Editing a minibinder against ferrous iron transport protein A

An arginine on an exposed β-strand stands out at this site on ferrous iron transport protein A from Enterococcaceae. The starting design, a 68-residue minibinder, pairs a strand with the target's strand and sets a helix alongside. Nothing here is measured in the lab: structures are predicted, and each effect is judged from the computed interface.

Target, possibly one domain of the protein: MLTLESAKVNQTYIVEELHAEGDLKRHLTDLGMKKKAKVALIVLNRDSGIVSFSHSRVALDRSILRLISISEIEEDTENWQVLNDLKVGEMGRVIAIHGTGAIKRRLMDMGITRGTEIYIRKTAPLGDPIEINLRGYELTLRKSEAELVLVTPLNEEKEHEK

Starting binder: QNPPSRRTYAWFFGPGGVLVGEFSYDEDDPDPELREKNKQEFIKKIKDYVKKNPSKKKMVDLMIKQLQ

Modelled complex:
Amino acid sequence: MLTLESAKVNQTYIVEELHAEGDLKRHLTDLGMKKKAKVALIVLNRDSGIVSFSHSRVALDRSILRLISISEIEEDTENWQVLNDLKVGEMGRVIAIHGTGAIKRRLMDMGITRGTEIYIRKTAPLGDPIEINLRGYELTLRKSEAELVLVTPLNEEKEHEK
Amino acid sequence: QNPPSRRTYAWFFGPGGVLVGEFSYDEDDPDPELREKNKQEFIKKIKDYVKKNPSKKKMVDLMIKQLQ
């Protein structure tokens, strides 16, 4: 069974079940950590991790991460475009990052990973740089970086599956 | 109660899953100067928490690094 403790860092998953009890379960549920919620493990060390869900970030002990069962998001890959082509006010879900080496690692370290939902906040008049919001953070990308990120548009779509 | 705007939380759970510390700040204030001020106040609060709870230092360091 896959849990947040075993998740790939900076990859978005779907919550399947909380094996927590009592106050822990209540607090997680109250913030939206429930079945079908989207979550990502942002960073993990020996003792704890930071989880993103409902556009918020929460630091949790590692033992709590193992209580959160997850599944991979089904891919909708029929309508890809690069992140740079989204317009202000549009949202997309990351499918893949083109390229290799340092720039791909940098983008992934910034949280731009498969399954991440990205909102285009503003662009400079020349289209570079681009301000985005993901997982509750504001980030600024160069056009050259945004052109490496493949997304599927999320125009008002919530869930693709029944 | 409207759904909250985007927020960063630091939740510290003790044994048995009891919440023993909770801090947060609002990331969606439209004024970027206030967003930065709120972020710095949040960072100060969790650093102060670590002074009394040294076992949480690595978690707090992780959060601060993430915010920078």

Each candidate is made from, and compared with, the best design so far, called the parent sequence. Edited residues belong to the binder, and the residues they contact belong to the target.

1. Serine goes in place of Lys58, a helix residue that only grazes the target's Asn45 and Asp47. The modelled interaction gets stronger. Ser58 hydrogen-bonds to both and rests against Asp47, so a short hydroxyl side chain seems to fit this polar edge better than a long, flexible one. The candidate becomes the parent sequence.

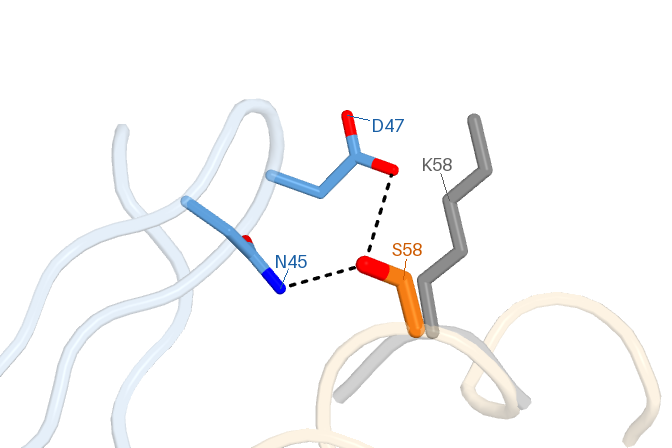
Serine in place of Lys58 near Asn45 and Asp47, with the old side chain gray, the new one orange and target residues blue. The close-ups each come from a single predicted structure, whose polar contacts are dashed; the description keeps to bonds found in a majority of the models.

2. The edit is lysine in place of Gln40, which sits in the first helix without lasting target contact. The modelled interaction holds level. Lys40 does not engage the target either, and the parent sequence stands.

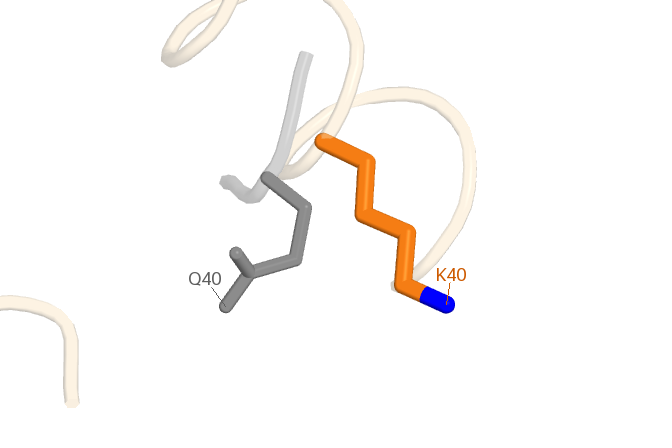
Lysine in place of Gln40, with no target residue near enough to draw.

3. This candidate has asparagine in place of Pro3, phenylalanine in place of Trp11 and lysine in place of Met59. Loop residue Pro3 touches Tyr137; strand residue Trp11 covers His27, Leu28, Leu31 and Val58; and Met59, in the second helix, lies against the target's Ser48, Ala59, Leu60 and Asp61. The modelled interaction gets weaker. Asn3 loses hold, Phe11 reaches only Leu31 and Val58, and Lys59 trades packing on Asp61 for a salt bridge. Reduced nonpolar coverage is a plausible cause, though no single edit can be blamed.

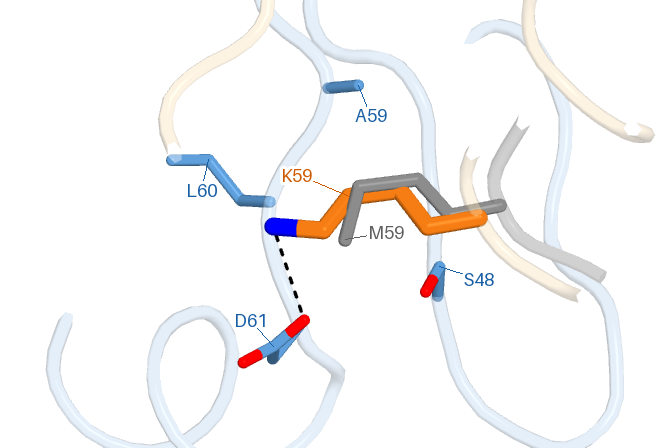
Lysine in place of Met59, beside the target's Ser48, Ala59, Leu60 and Asp61.

4. Lysine in place of Met59 now comes alone, at the spot bordered by the target's Ser48, Ala59, Leu60 and Asp61. The result is a weaker modelled interaction. Lys59 bridges to Asp61 but packs only on Ser48. In this pose, the charge pair apparently does not repay the lost packing.

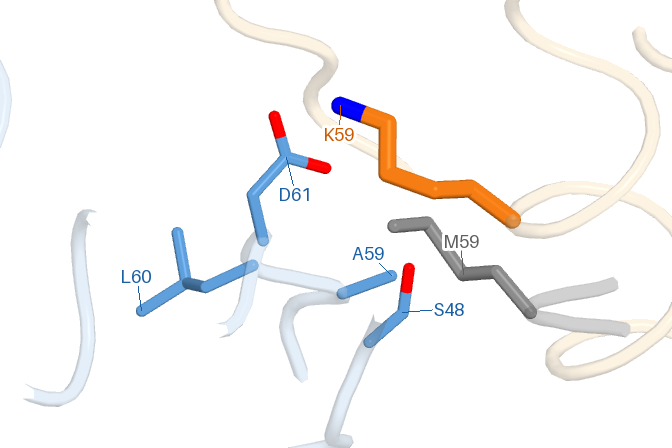
Lysine in place of Met59 as a lone edit, with the target's Ser48, Ala59, Leu60 and Asp61.

5. Glutamate goes in place of Asp48, a first-helix residue with no stable partner on the target. The modelled interaction is essentially unchanged. The longer acid finds no partner either, and is not kept.

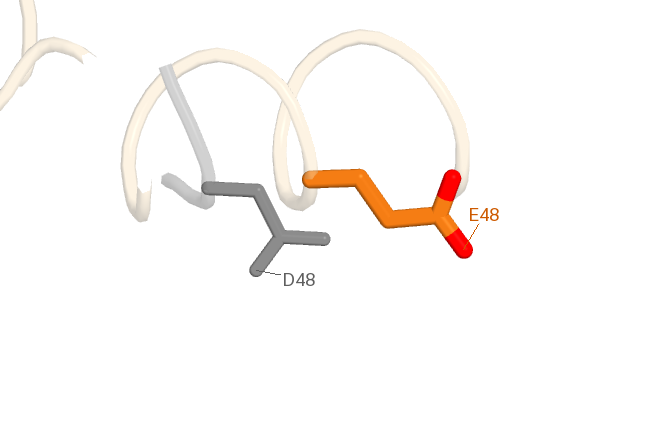
Glutamate in place of Asp48, with no target residue in drawing range.

6. Next is isoleucine in place of Met59, whose side chain spans the target's Ser48, Ala59, Leu60 and Asp61. The modelled interaction weakens. Ile59 retains Ser48 and Ala59 but misses Leu60 and Asp61. Being nonpolar seems insufficient: this pose probably benefits from methionine's unbranched reach as well.

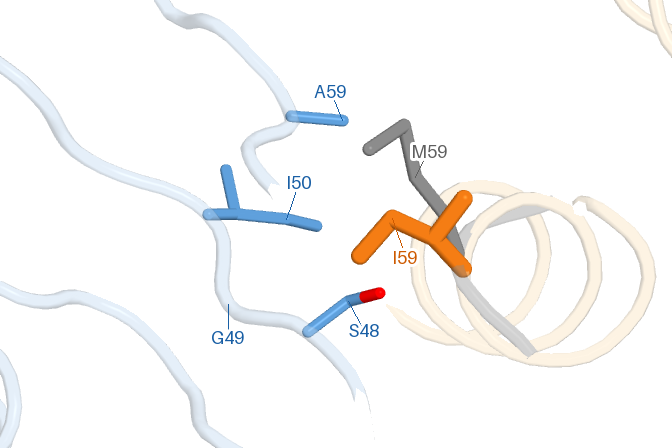
Isoleucine in place of Met59, near the target's Ser48, Gly49, Ile50 and Ala59.

7. The candidate carries aspartate in place of Asn2, a loop residue making no persistent target contact. Little changes in the modelled interaction. Asp2 also stays unengaged, and the parent sequence remains.

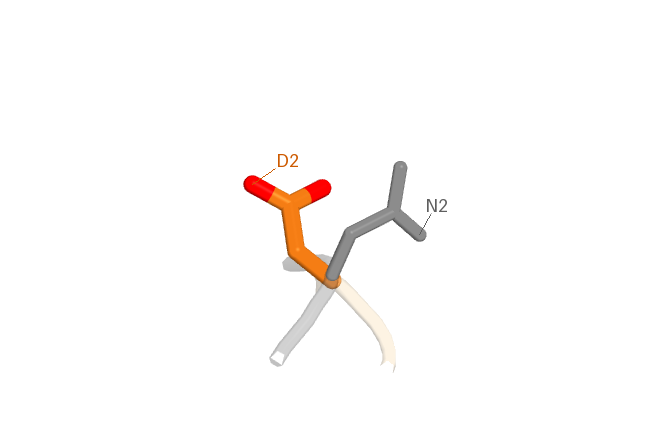
Aspartate in place of Asn2, with no target residue close enough to show.

8. Glutamine goes in place of Leu62, which reaches from the second helix to Val43, Asn45, Ser48, Gly49 and Ile50. The modelled interaction gets weaker. Gln62 touches only Val43, suggesting that in this pose its amide gives up leucine's packing without gaining a hydrogen bond in return.

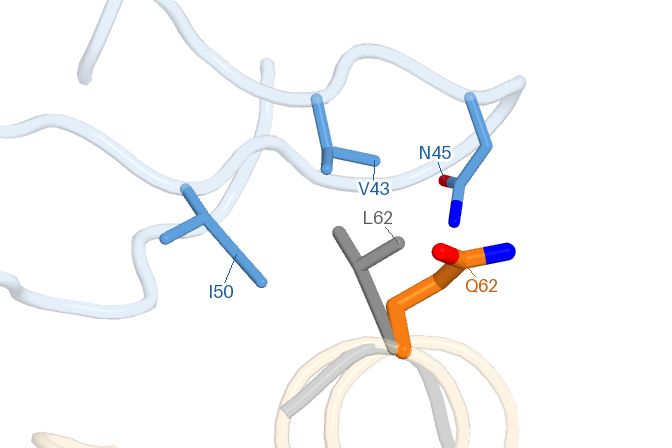
Glutamine in place of Leu62, with the target's Val43, Asn45 and Ile50.

9. The edits are lysine in place of Trp11, aspartate in place of Phe13 and glutamine in place of Asn38. Trp11 covers His27, Leu28, Leu31 and Val58, its strand neighbour Phe13 meets Leu24 and Ile64, and helix residue Asn38 has no steady contact. The modelled interaction comes out weaker. Lys11 keeps only Leu31, Asp13 hardly reaches Leu24 and Ile64, and Gln38 stays free. The pose shifts, and the binder's Thr8 loses its hydrogen bond to Arg57. Exchanging aromatic rings for charges over a nonpolar patch is the likely cost.

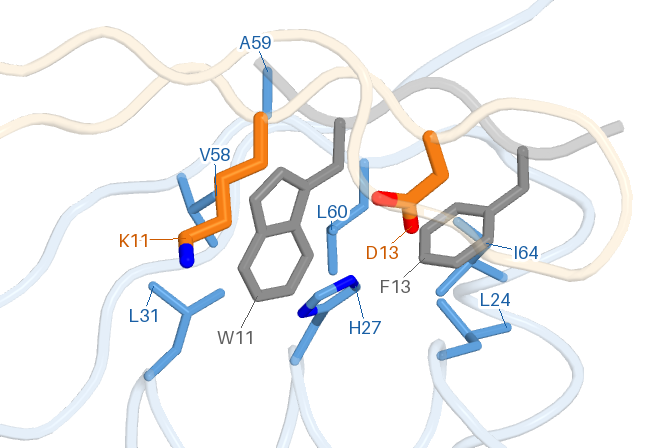
Lysine in place of Trp11 and aspartate in place of Phe13, among the target's Leu24, His27, Leu31, Val58 and Ile64.

10. This candidate combines phenylalanine in place of Trp11, aspartate in place of Phe13 and lysine in place of Met59. The old rings cover the patch that includes Leu24, Leu31 and Val58, while Met59 lies on the target's Ser48, Ala59, Leu60 and Asp61. The modelled interaction gets much stronger, and the pose shifts. Phe11 now rests on Ala59, Asp13 sits near the like-charged Asp61, and Lys59 bridges to Asp61 while packing on Ser48, Ala59 and Leu60. The binder's Thr8 meets Leu31 and pairs its backbone with His55 and Arg57, as the binder's Arg7 gives up its pairing with Arg57. The strand appears to have slipped by one residue, which would turn its other face toward the nonpolar patch. Each edit has appeared in a candidate predicted to be weaker, so the gain probably belongs to the combination and its new alignment. All three enter the parent sequence.

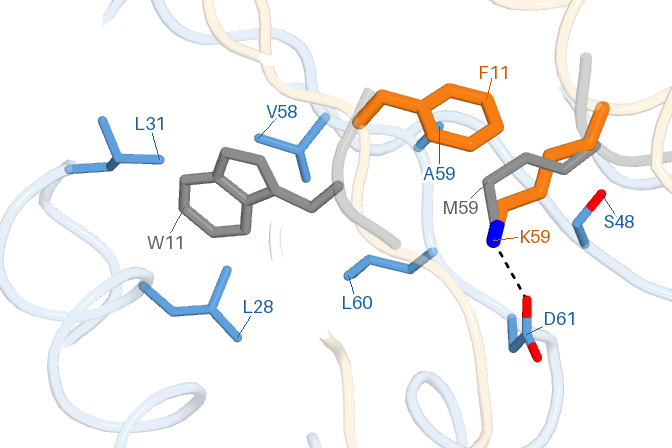
Lysine in place of Met59 and phenylalanine in place of Trp11, with the target's Leu31, Ser48, Val58, Ala59, Leu60 and Asp61.

11. Glutamate goes in place of Met63, which extends from the second helix onto the target's Ile50, Val58 and Ala59. The modelled interaction gets far weaker. Glu63 holds only Ala59. A carboxylate is costly to strip of water, and this nonpolar surface probably offers it little in exchange.

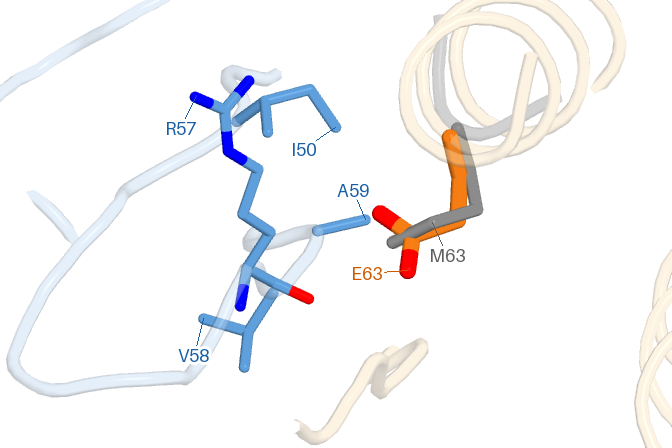
Glutamate in place of Met63, beside the target's Ile50, Arg57, Val58 and Ala59.

12. The edit is asparagine in place of Gln1, the chain's first residue, which has no regular target contact. The modelled interaction stays about the same. Asn1 touches Lys162 and the binder's Arg7 gains a hydrogen bond to the Gly136 backbone, but these peripheral contacts seem to add little. The edit is left behind.

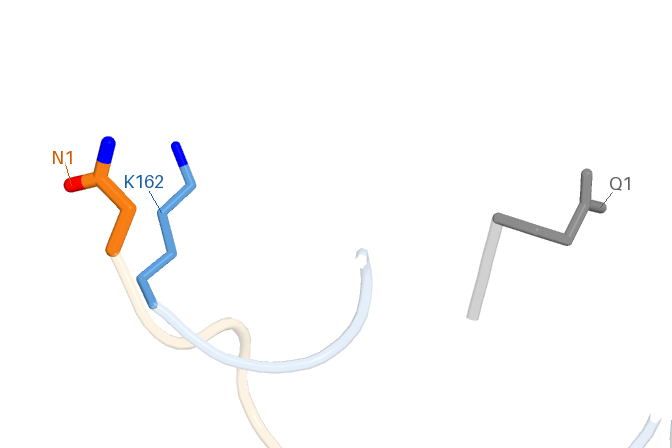
Asparagine in place of Gln1, next to the target's Lys162.

13. Here serine goes in place of Pro4, isoleucine in place of Leu62 and asparagine in place of Gln66. Loop residue Pro4 brushes His55; on the helix, Leu62 contacts Val43 and Ile50, and Gln66 lies against Ile50 and Arg57, hydrogen-bonding to the latter. The modelled interaction weakens. Ser4 makes a backbone hydrogen bond to His55, Ile62 adds Gly49, and Asn66 keeps the bond to Arg57 but no longer packs on it. That lost packing may matter, though the contacts do not single out a cause.

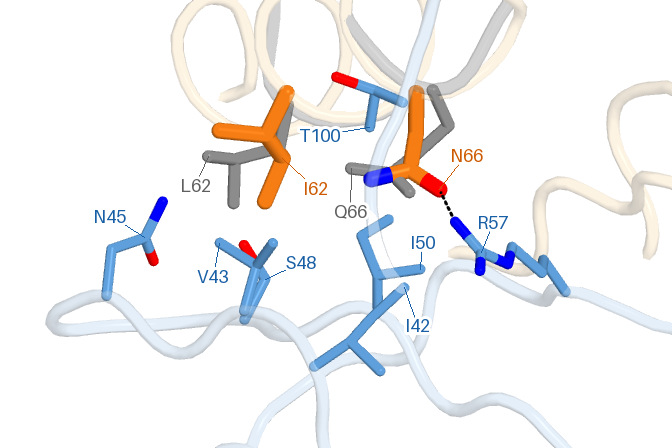
Isoleucine in place of Leu62 and asparagine in place of Gln66, near the target's Val43, Ile50 and Arg57.

14. The candidate has alanine in place of Asn2, methionine in place of Leu19 and glycine in place of Lys56. Asn2 is unengaged, Leu19 on the second strand touches His27, and helix residue Lys56 forms a salt bridge with Asp61. The modelled interaction is comparable, although the pose shifts. Met19 preserves the His27 contact, while Ala2 and Gly56 have no steady partner. The Lys56 bridge looks dispensable, and the parent sequence stands.

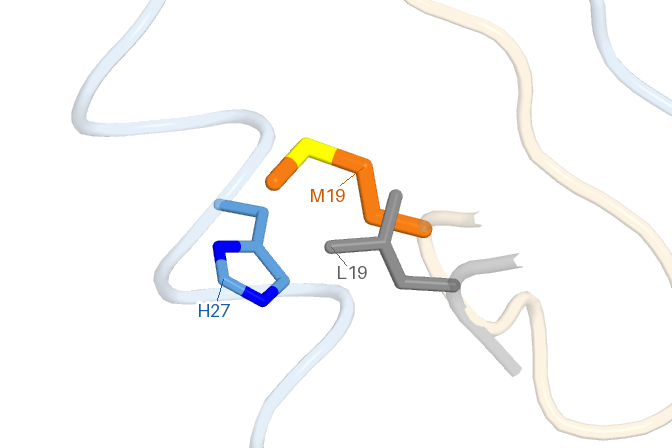
Methionine in place of Leu19, against the target's His27.

15. Serine goes in place of Leu62, which sits against Val43 and Ile50. The modelled interaction holds steady. Ser62 still touches Ile50 and hydrogen-bonds to Asn45, while the binder's Ser58 loses its own bond to that residue. Unlike glutamine in the earlier pose, serine finds a polar partner, which may help offset its smaller size. Leu62 stays.

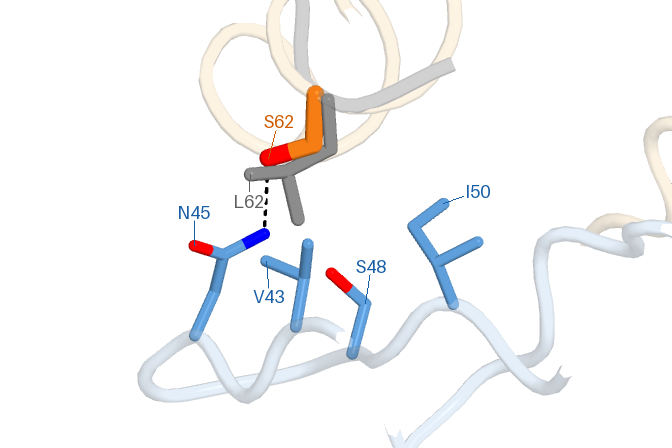
Serine in place of Leu62, with the target's Val43, Asn45, Ser48 and Ile50.

16. The edit is serine in place of Leu34, a first-helix residue without sustained target contact. No real change appears in the modelled interaction. Ser34 is likewise off the interface and is not adopted.

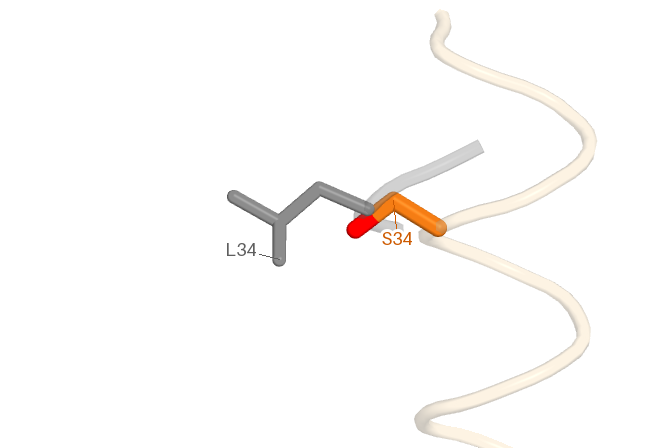
Serine in place of Leu34, with no target residue near enough to appear.

17. This candidate puts arginine in place of Pro4, phenylalanine in place of Tyr9 and isoleucine in place of Gly14. Pro4 skims His55, strand residue Tyr9 lies on Arg57, and the loop backbone at Gly14 hydrogen-bonds to Asp61. The modelled interaction gets much weaker. Arg4 has no stable contact, Phe9 stays on Arg57, and Ile14 presses against Asp61 and Ile64. As the pose shifts, the binder's Phe12 loses its backbone pairing with Ala59 and its Thr8 leaves Leu31. Bulk at the former glycine may pry the strands apart, but that edit is not isolated.

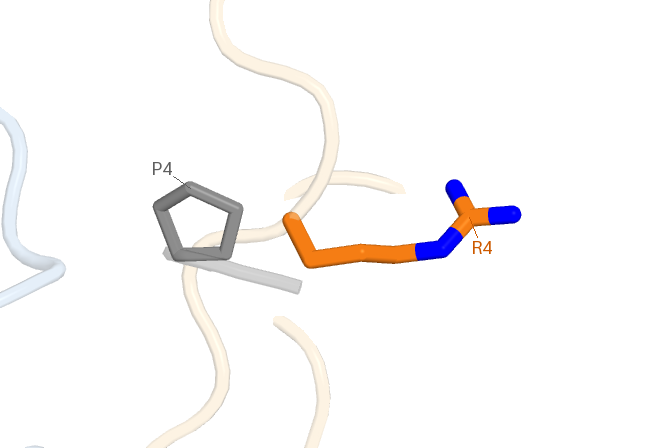
Arginine in place of Pro4, with no target residue within drawing distance.

18. Leucine goes in place of Ile46, in the first helix and with no consistent target contact. The modelled interaction strengthens. Leu46 does not engage the target either, and the binder's Lys56–Asp61 salt bridge and Ser58–Asn45 hydrogen bond to the target both lapse. The contacts do not explain the gain; an effect on the binder's own fold is one possibility. This becomes the parent sequence.

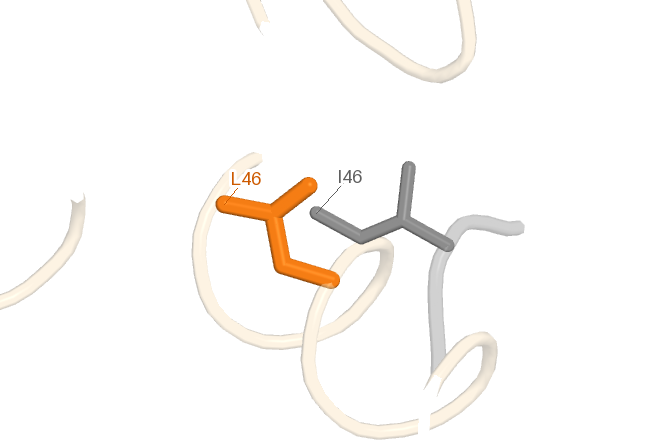
Leucine in place of Ile46, with no target residue close enough to draw.

19. The edit is glutamine in place of Thr8, a strand residue that touches Leu31 and pairs its backbone with His55 and Arg57. The modelled interaction is far weaker. Gln8 keeps those contacts, but the pose shifts: the binder's Arg7 crowds the like-charged Arg57, its Gly14 loses the bond to Asp61, and its Met63 leaves Ala59. Threonine's compact, β-branched side chain favors strands and may help hold the alignment.

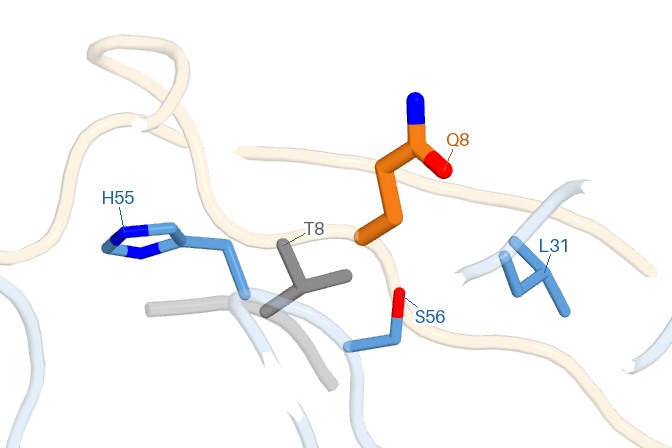
Glutamine in place of Thr8, near the target's Leu31, His55 and Ser56.

The best design is candidate 18, whose modelled interaction is much stronger than the starting design's and is predicted with confidence. It carries Phe11, Asp13, Leu46, Ser58 and Lys59.

Final binder: QNPPSRRTYAFFDGPGGVLVGEFSYDEDDPDPELREKNKQEFIKKLKDYVKKNPSKKSKVDLMIKQLQ

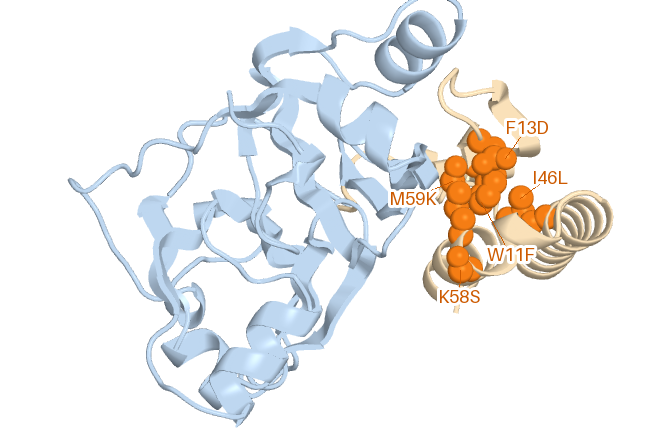
The final complex, with the target pale blue, the binder pale orange and side chains that differ from the start as orange spheres.

For this target, the predictions favor a binder strand whose backbone pairs with the target's His55, Arg57 and Ala59, here through Thr8, Ala10 and Phe12, followed by a glycine whose backbone bonds to Asp61. They favor threonine over glutamine at binder position 8, against Leu31. The target's patch of Leu24, His27, Leu28, Val58 and Leu60 appears to suit an aromatic ring, finally supplied by the binder's Phe12.

On the binder's helix, the predictions favor a long nonpolar side chain at 63, over the target's Ile50, Val58 and Ala59. Position 59 depends on the pose: methionine is preferred in the original alignment, while lysine both packs and bridges to Asp61 in the later one. Serine suits position 58, and position 62 accepts leucine or serine in the later pose. The binder's Tyr9 and Gln66 both lie against Arg57, though neither is tested alone.

The predictions argue against an acid at binder position 63, against leaving the nonpolar patch without aromatic cover, and against edits that disturb the strand pairing. They give little reason to pursue extra contacts at the binder's N-terminal tip.